User: I'm studying a 75-residue minibinder against a nitroreductase domain-containing protein from Bacillota; the target sequence may be only one domain of it. Here are the starting sequences.
Target: MNTMEAITSRYACRKFTKTQLTDAETQALIQAANAAPAGMGDYSGLKLTVVQSQENLEAIEAAAAHGMPRMGDHPTYQAPTLMILSAKINEQVPMISHCNVSAAAENIMLAATDMGLASVFIMSVPAVIQDKQELLEKLNIRDGFKPLVIVAVGHAESQMTVEKEKRLAVEIL
Starting binder: MRVEEFETPEEALAFLKREIKDEEGVDLSLADVRQLVELYAEQHGEDEEEAMEDIDEAIEDGSFNLEYFLYMLDQ

A model of the two together, with the target as the first chain:
């Protein structure tokens, strides 16, 4: 699909089938994340962790559910793939780290939409698991990297069409 | 049906509880839904009636970030 079709049709999917991504789909999402802009050109402070094993998916959901009991048992919606974007926080300009992972996350979601996949942007789960050192070491998120964003990706149980009108204030000067 | 069509705030909260369960699979208590509405209203500078209407619209269009608000409440 063209770029504007992907941008307008992308939606937050919260109901995934169990069907896993193909290797080609996974590699395309990695390429999409890698192509995102990074402030100050500091790519060495960014990390993508792709989680597809049932063991690691369940470990993430269990840790997140413990830290967010009101959310229930499935704070990542049982998505078959989690794309974890981590950064070494830039202590002088912390905002840059969050901007960089968010740009990568949007690229992932647009590429997923283009391939007929569905996705959702999750900030709560990364925030809750940041102090779960055993989990982070199991996921190989170490050396000063902190998880900041998760993009959950998979096949939607049903297609969703969303009208995206008048969401932000617009001034043209 | 929209949340503003209900006669009482408690009926409107019960409607939102059902919508959240249907769309997100999360079965909040009415007390949790009230806290969620109060937080939303505070963050947006709105009263609770307007917040409930905005939450209902966001759920309907798939843009409601439930996990963010529940994360904030669980802090």
């Amino acid at each position: 699909m063209n770029t504007m079709e992907a941008i307008t049709s992308r939606y937050a999917c919260r109901k995934f089938t169990k069907t896993q991504l193909t290797d080609a789909e996974t590699q395309a999402l990695i390429q999409a994340a890698n192509a995102a802009p990074a402030g100050m050109g500091d790519y060495s402070g960014l990390k993508l962790t792709v989680v597809q094993s049932q063991e690691n998916l369940e470990a993430i959901e269990a840790a997140a559910a413990h830290g967010m009991p009101r959310m229930g048992d499935h704070p990542t919606y049982q998505a078959p793939t989690l794309m974890i974007l981590s950064a070494k926080i830039n202590e002088q300009v912390p905002m840059i780290s969050h901007c960089n992972v968010s740009a990568a996350a949007e690229n992932i979601m647009l590429a997923a939409t283009d391939m007929g996949l569905a996705s959702v942007f999750i900030m709560s789960v990364p925030a809750v698991i940041q102090d779960k050192q055993e989990l982070l070491e199991k996921l190989n998120i170490r050396d000063g990297f902190k998880p900041l964003v998760i993009v959950a990706v998979g096949h939607a149980e049903s297609q969703m069409t969303v009208e995206k009108e008048k969401r932000l204030a617009v001034e043209i000067l | 049906m929209r949340v503003e069509e209900f006669e009482t705030p408690e009926e409107a909260l019960a409607f939102l509880k059902r919508e959240i369960k249907d769309e997100e699979g999360v079965d909040l208590s009415l007390a949790d839904v009230r806290q969620l509405v109060e937080l939303y209203a505070e963050q947006h500078g709105e009263d609770e009636e307007e917040a409930m209407e905005d939450i209902d619209e966001a759920i309907e269009d798939g843009s409601f970030n439930l996990e963010y608000f529940l994360y904030m409440l669980d802090q």
How does the starting design sit?

Model: Everything here, poses and outcomes alike, comes from computation; nobody has measured how tightly these designs bind. In the model, helix 4 covers much of the interface. Its Leu66, Glu67 and Leu70 pack on target Met71, Tyr71 reaches target Met68, Ser124, Ala127 and Val128, and Asp74 forms a salt bridge with target Arg70. Asp32 on helix 2 also pairs with target Arg70. At the other side, Glu24 on helix 1 pairs with target Arg14, and Asp61, at the end of helix 3, with target Arg167. The surface is thus a mix of greasy methionines and positively charged arginines.

User: Start with Val26, in the loop after helix 1. What does V26E do to binding?

Model: It is predicted to weaken binding, by a large margin, so the starting design remains the running best. Val26 packs on target Met71. With Glu26 the model gives no pose worth trusting, so the new contacts can't be read. A likely reason is that a charged side chain is a poor partner for a nonpolar methionine.

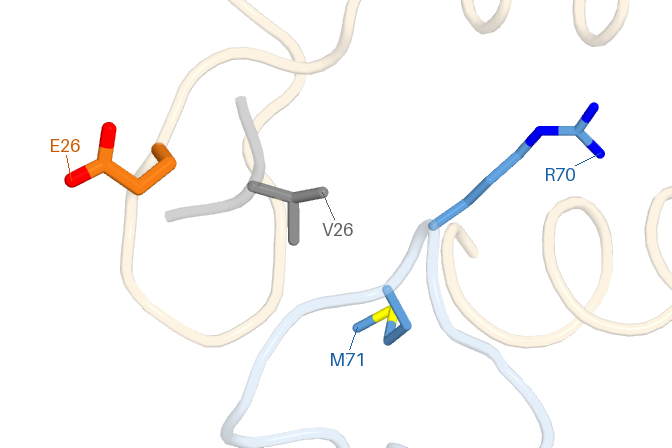
V26E, with the old side chain in gray, the new one in orange, and target Arg70 and Met71 in blue. In every panel, a dashed line is a polar contact in that particular model; some don't hold up in repeat predictions, and the text doesn't count them.

User: Next is Glu24, on helix 1. What does E24Y do to the strength of the complex?

Model: It strengthens it, according to the prediction, and this candidate becomes the running best. Glu24 packs on target Arg14 and forms a salt bridge with it. Tyr24 gives up the salt bridge but packs on both target Arg14 and target Tyr77, and the binder's Glu67 now packs on Tyr77 too. The broad aromatic ring probably offers more contact than the charge pair it replaces.

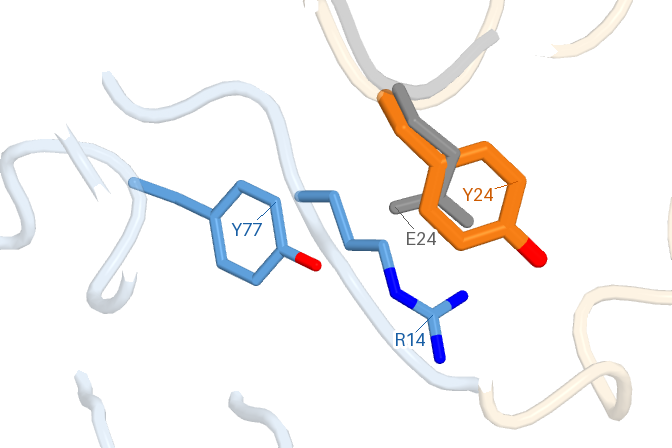
E24Y beside target Arg14 and Tyr77.

User: Can you tell me, is the F64D variant, in the loop before helix 4, better, worse or the same as the running best?

Model: About the same, by prediction, so the running best stays put. Phe64 makes a backbone hydrogen bond to target Arg14. Asp64 instead forms a salt bridge with target Arg10, a natural match of charges. Glu23, Tyr24 and Ser63 gain polar contacts with target Arg14, but Asp61 loses its salt bridge with target Arg167, Gly62 its backbone hydrogen bond to Arg14, and Leu66 its packing on target Met71. The gains and losses may roughly cancel.

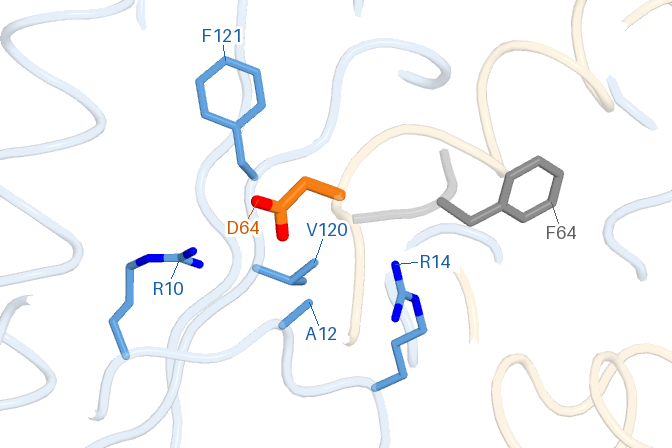
F64D with target Arg10, Ala12, Arg14, Val120 and Phe121.

User: What does L73Y, near the end of helix 4, do to binding?

Model: The prediction is much weaker binding, and the replacement is dropped. Leu73 has only a marginal contact with target Arg70. The model can't place the Tyr73 candidate with confidence, so the contacts don't explain the drop. Tyrosine's larger size may be the trouble, but that is a guess.

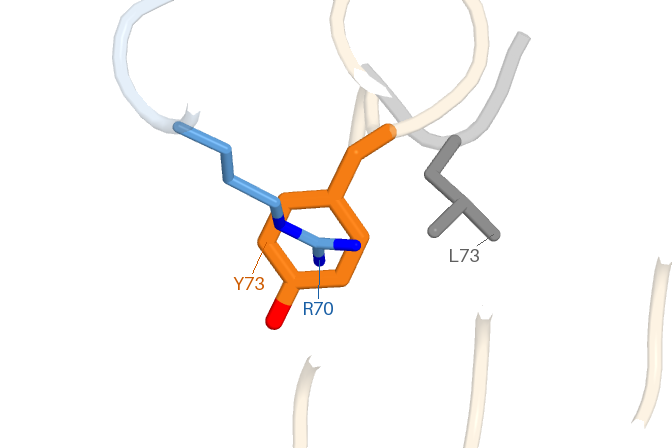
L73Y near target Arg70.

User: Back to the loop position, with an aromatic this time. What does V26Y do to the strength of the complex?

Model: It is predicted to weaken it greatly, so Val26 stays. Tyr26 still packs on target Met71, and even adds packing and a hydrogen bond to target Tyr77. Meanwhile Gly62 loses its backbone hydrogen bond to target Arg14, and Leu66 its packing on Met71. Perhaps the bulkier side chain gains its own contacts at its neighbours' expense.

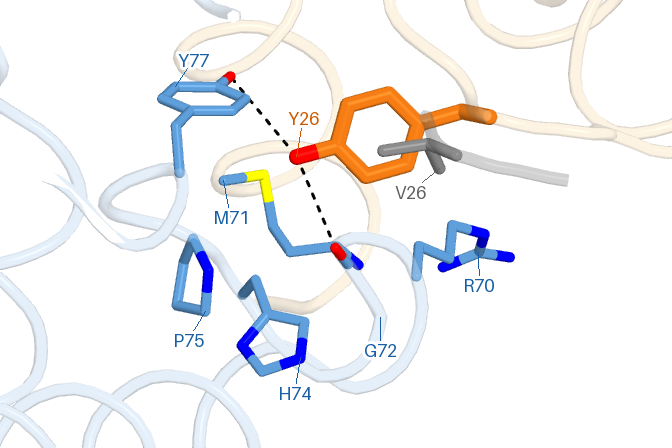
V26Y among target Arg70, Met71, Gly72, His74, Pro75 and Tyr77.

User: Is the Y24T variant better, worse or the same as the running best?

Model: Far worse, as predicted, and Tyr24 is kept. Tyr24 packs on target Arg14 and Tyr77, whereas the Thr24 candidate has no reliable pose to read. Threonine is small and has no ring, so it probably can't replace that broad contact.

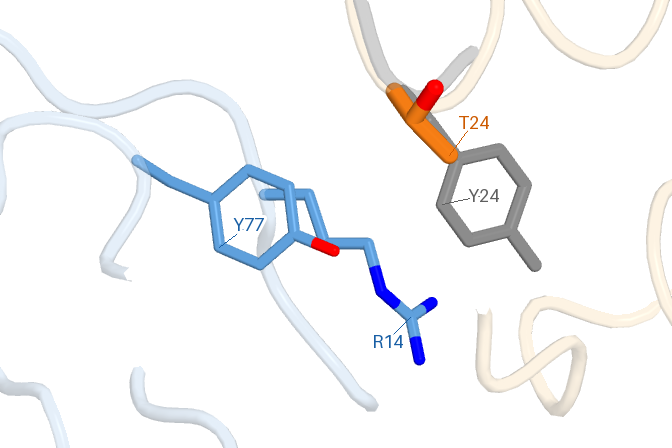
Y24T with target Arg14 and Tyr77.

User: Now three replacements together in the loop between helices 3 and 4: G62S/S63D/N65D. What do they do to binding?

Model: Together they are predicted to strengthen it, and the triple candidate is the new running best. Ser62 keeps the backbone hydrogen bond to target Arg14, packs on target Ala12 and Met160, and uses its side chain to hydrogen-bond to the backbone of Ala12. Asp63 forms a salt bridge with target Arg167, which Ser63 only grazed. Asp65, like Asn65, has just a marginal contact with Arg14. Tyr68 gains packing on target Met123 and Ser124, while Asp61 loses its salt bridge with Arg167 and Asp32 its packing on target Arg70. Added polar and charged contacts plausibly help, but this candidate alone can't divide the credit.

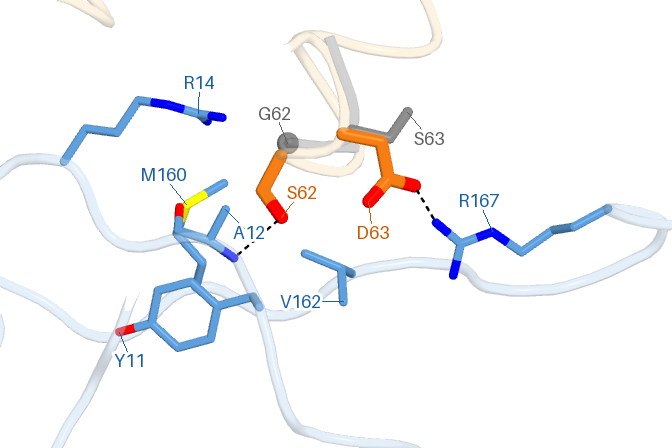
G62S and S63D with target Tyr11, Ala12, Arg14, Met160, Val162 and Arg167.

User: What does L66D, on helix 4, do to the strength of the complex?

Model: It weakens it sharply in the prediction, so Leu66 stays. Leu66 packs on target Met71; Asp66 trades that for a salt bridge with target Arg14. Glu67 gains a hydrogen bond to target Ser124, but Tyr24 loses its packing on target Tyr77, Gln35 its hydrogen bond to target Arg70, and Ser62 its bond to the backbone of target Ala12. The new charge pair apparently doesn't repay the lost nonpolar contact and the disruption around it.

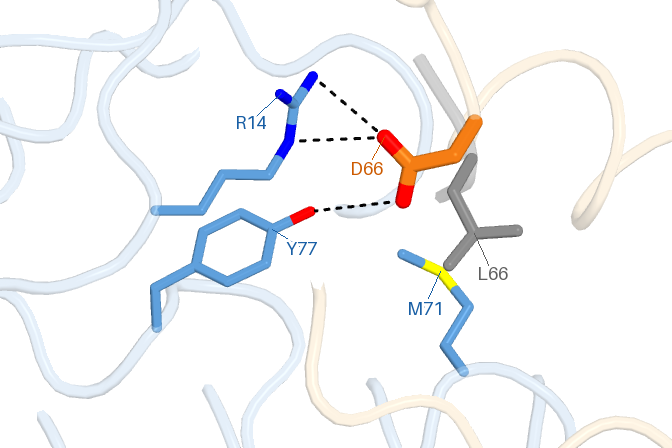
L66D with target Arg14, Met71 and Tyr77.

User: Another set of three: D22E on helix 1, L28F in the loop after it, and L73V on helix 4. Is D22E/L28F/L73V better, worse or the same?

Model: Far worse, by prediction, and none of the three is carried forward. Glu22 loses the backbone hydrogen bond that Asp22 makes to target Lys15. Phe28 packs on target Arg70 just as Leu28 does, and Val73 gains a backbone hydrogen bond to Arg70. Elsewhere, Tyr24 loses target Tyr77, Gln35 loses its hydrogen bond to Arg70, and Ser62 no longer packs on target Ala12. Which replacement is to blame can't be told from this candidate.

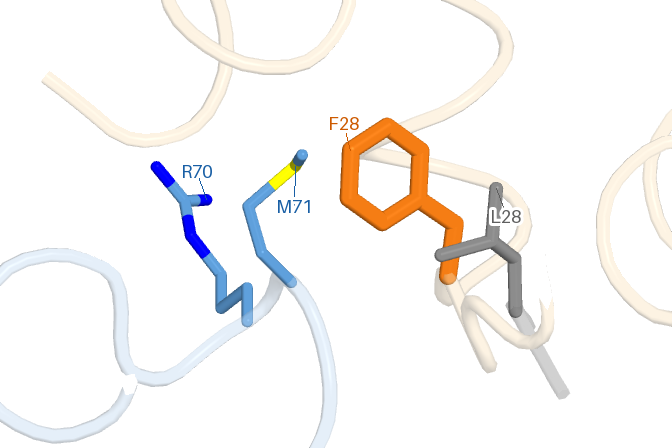
L28F, one of the three replacements, with target Arg70 and Met71.

User: What does Y24D do to binding?

Model: It is predicted to weaken binding severely, so Tyr24 remains. Its packing on target Arg14 and Tyr77 is the contact at stake, and the Asp24 candidate yields no dependable pose. Aspartate could in principle attract Arg14, but it is short and has no aromatic surface, which may be why it falls so far behind tyrosine.

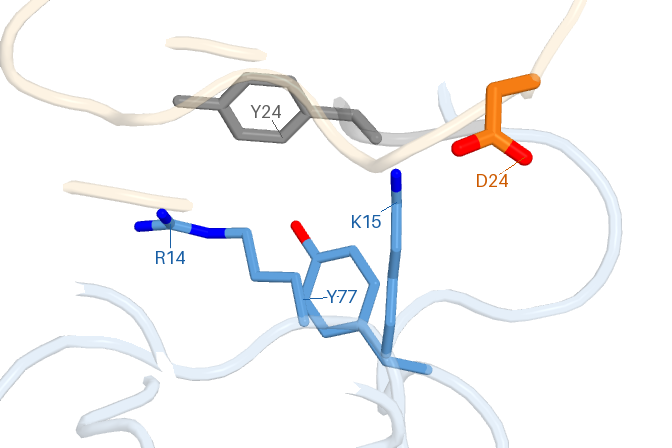
Y24D with target Arg14, Lys15 and Tyr77.

User: What if Asp63 goes back to serine, with Ser62 and Asp65 kept? What does D63S do to the strength of the complex?

Model: The prediction is a weaker complex, so Asp63 stays. Ser63 loses the salt bridge with target Arg167 and only grazes it. Glu23 gains a salt bridge with target Lys15, but Ser62, Glu67 and Tyr68 lose packing on target Ala12, Ser124 and Met123 respectively. This isolates one member of the earlier trio: Asp63 seems to contribute, probably because its negative charge suits an arginine.

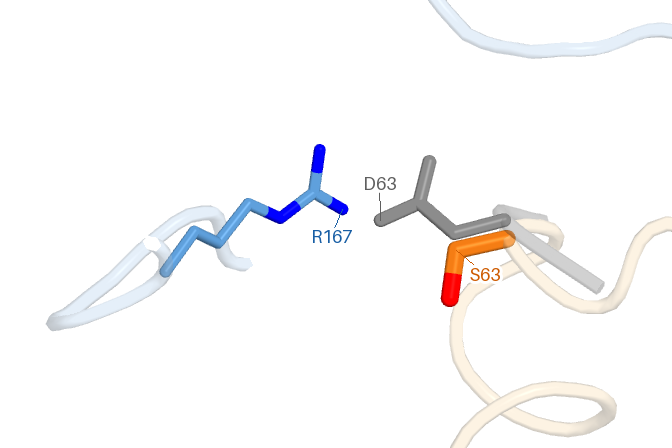
D63S beside target Arg167.

User: And D22E on its own: is it better, worse or the same as the running best?

Model: Better, by prediction, and Glu22 is carried forward. Like Asp22, it makes a backbone hydrogen bond to target Lys15. Asp61 regains its salt bridge with target Arg167 and Asp63 now packs on that arginine, while Tyr24 loses target Tyr77 and Leu66 loses target Met71. The contacts at position 22 don't explain the gain. Still, the result suggests that the failure of the earlier trio lay with L28F, L73V or the combination, rather than with D22E alone.

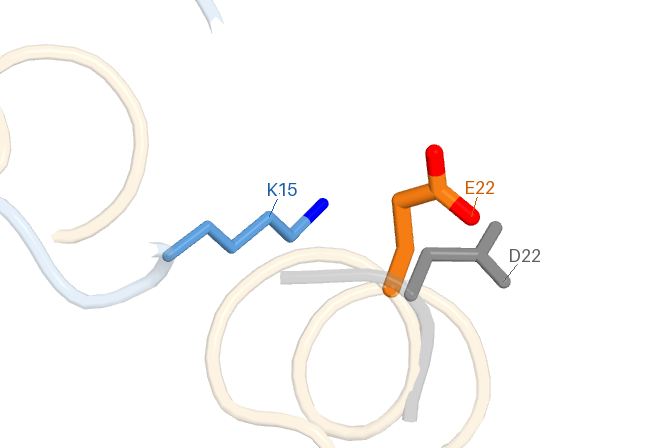
D22E near target Lys15.

User: What does L70V, on helix 4, do to binding?

Model: It weakens binding in the prediction, and Leu70 is kept. Both side chains pack on target Arg70 and Met71. Tyr24 and Leu66 recover packing on target Tyr77 and Met71, but Asp61 loses its salt bridge with target Arg167, and Asp63 loses both its packing there and its salt bridge with target Arg10. Valine's smaller size may fill this spot less well.

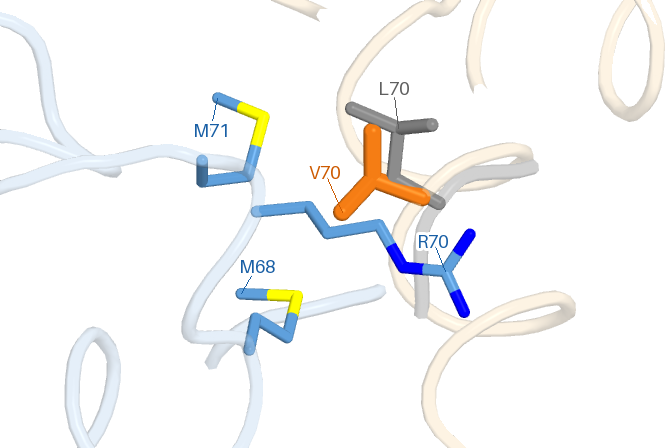
L70V with target Met68, Arg70 and Met71.

User: What does L73M do to the strength of the complex?

Model: It is expected to weaken it, so Leu73 stays. Leu73 now makes a backbone hydrogen bond to target Arg70; Met73 packs on that arginine instead. Tyr24 regains target Tyr77, but the Asp61 and Asp63 contacts with target Arg167 and Arg10 are lost, as with L70V. Those losses may matter more than the extra packing.

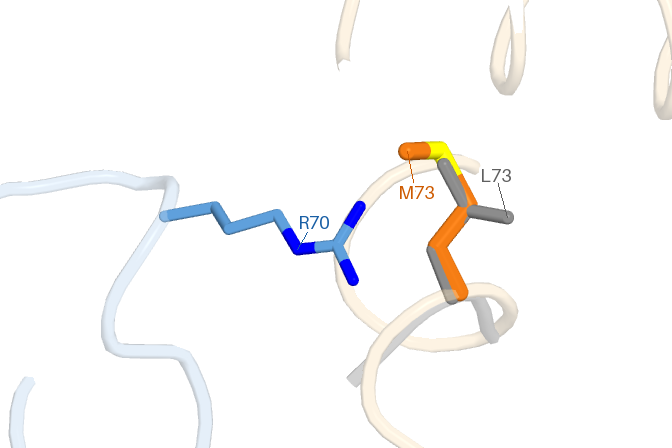
L73M beside target Arg70.

User: Last, three together: V26A in the loop, E60D on helix 3 and L70V on helix 4. Is V26A/E60D/L70V better, worse or the same?

Model: Worse, the prediction says, so the running best stands. Ala26 still packs on target Met71, and Val70 on target Arg70 and Met71. Asp60 keeps a marginal contact with target Met160 but loses the one with Val162. Leu66 regains Met71, while Asp74 loses its packing on target Met68 and its hydrogen bond to the backbone of Arg70. L70V is also predicted to be worse alone, so it may account for some of the drop; the other two can't be judged separately.

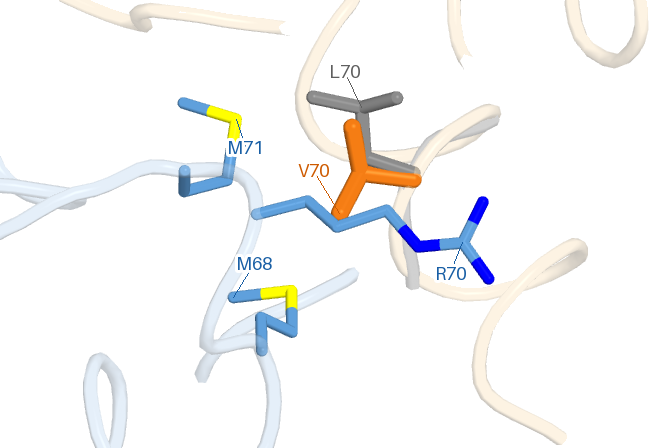
L70V, one of the three replacements, with target Met68, Arg70 and Met71.

User: So which design comes out on top?

Model: The one carrying D22E/E24Y/G62S/S63D/N65D, predicted to bind far better than the starting design.
Final binder: MRVEEFETPEEALAFLKREIKEEYGVDLSLADVRQLVELYAEQHGEDEEEAMEDIDEAIEDSDFDLEYFLYMLDQ

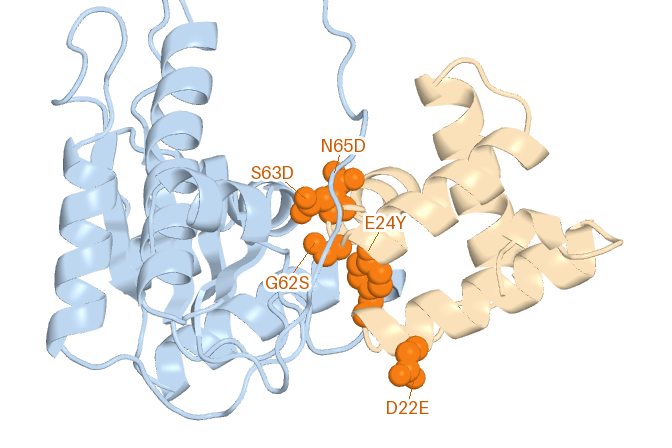
The whole complex, target in pale blue and binder in pale orange, with the side chains that differ from the start as orange spheres.

User: What does this target want from a binder, then?

Model: The predictions favor a nonpolar core ringed by well-placed negative charge. Around target Met71, keep Val26, Leu66 and Leu70: acid at 26 or 66 is predicted to be very costly, tyrosine at 26 is too, and valine at 70 falls short. Facing target Arg14, position 24 favors tyrosine; glutamate is workable but weaker, and threonine and aspartate fare much worse.

Near target Arg167 and Arg10, an acid at 63 is favored, with Ser62 alongside it reaching target Ala12, though the separate shares of Ser62 and Asp65 are untested. At 22, glutamate is favored over aspartate for reasons the contacts don't show. Leave Leu73 alone: tyrosine and methionine both lose ground, and valine appears only in a failed trio. Asp32 and Asp74 hold target Arg70 in the final model, but neither was varied.

Above all, avoid buying a new salt bridge with a buried-type nonpolar contact. L66D gains one and still falls far behind, while F64D gains one and merely breaks even.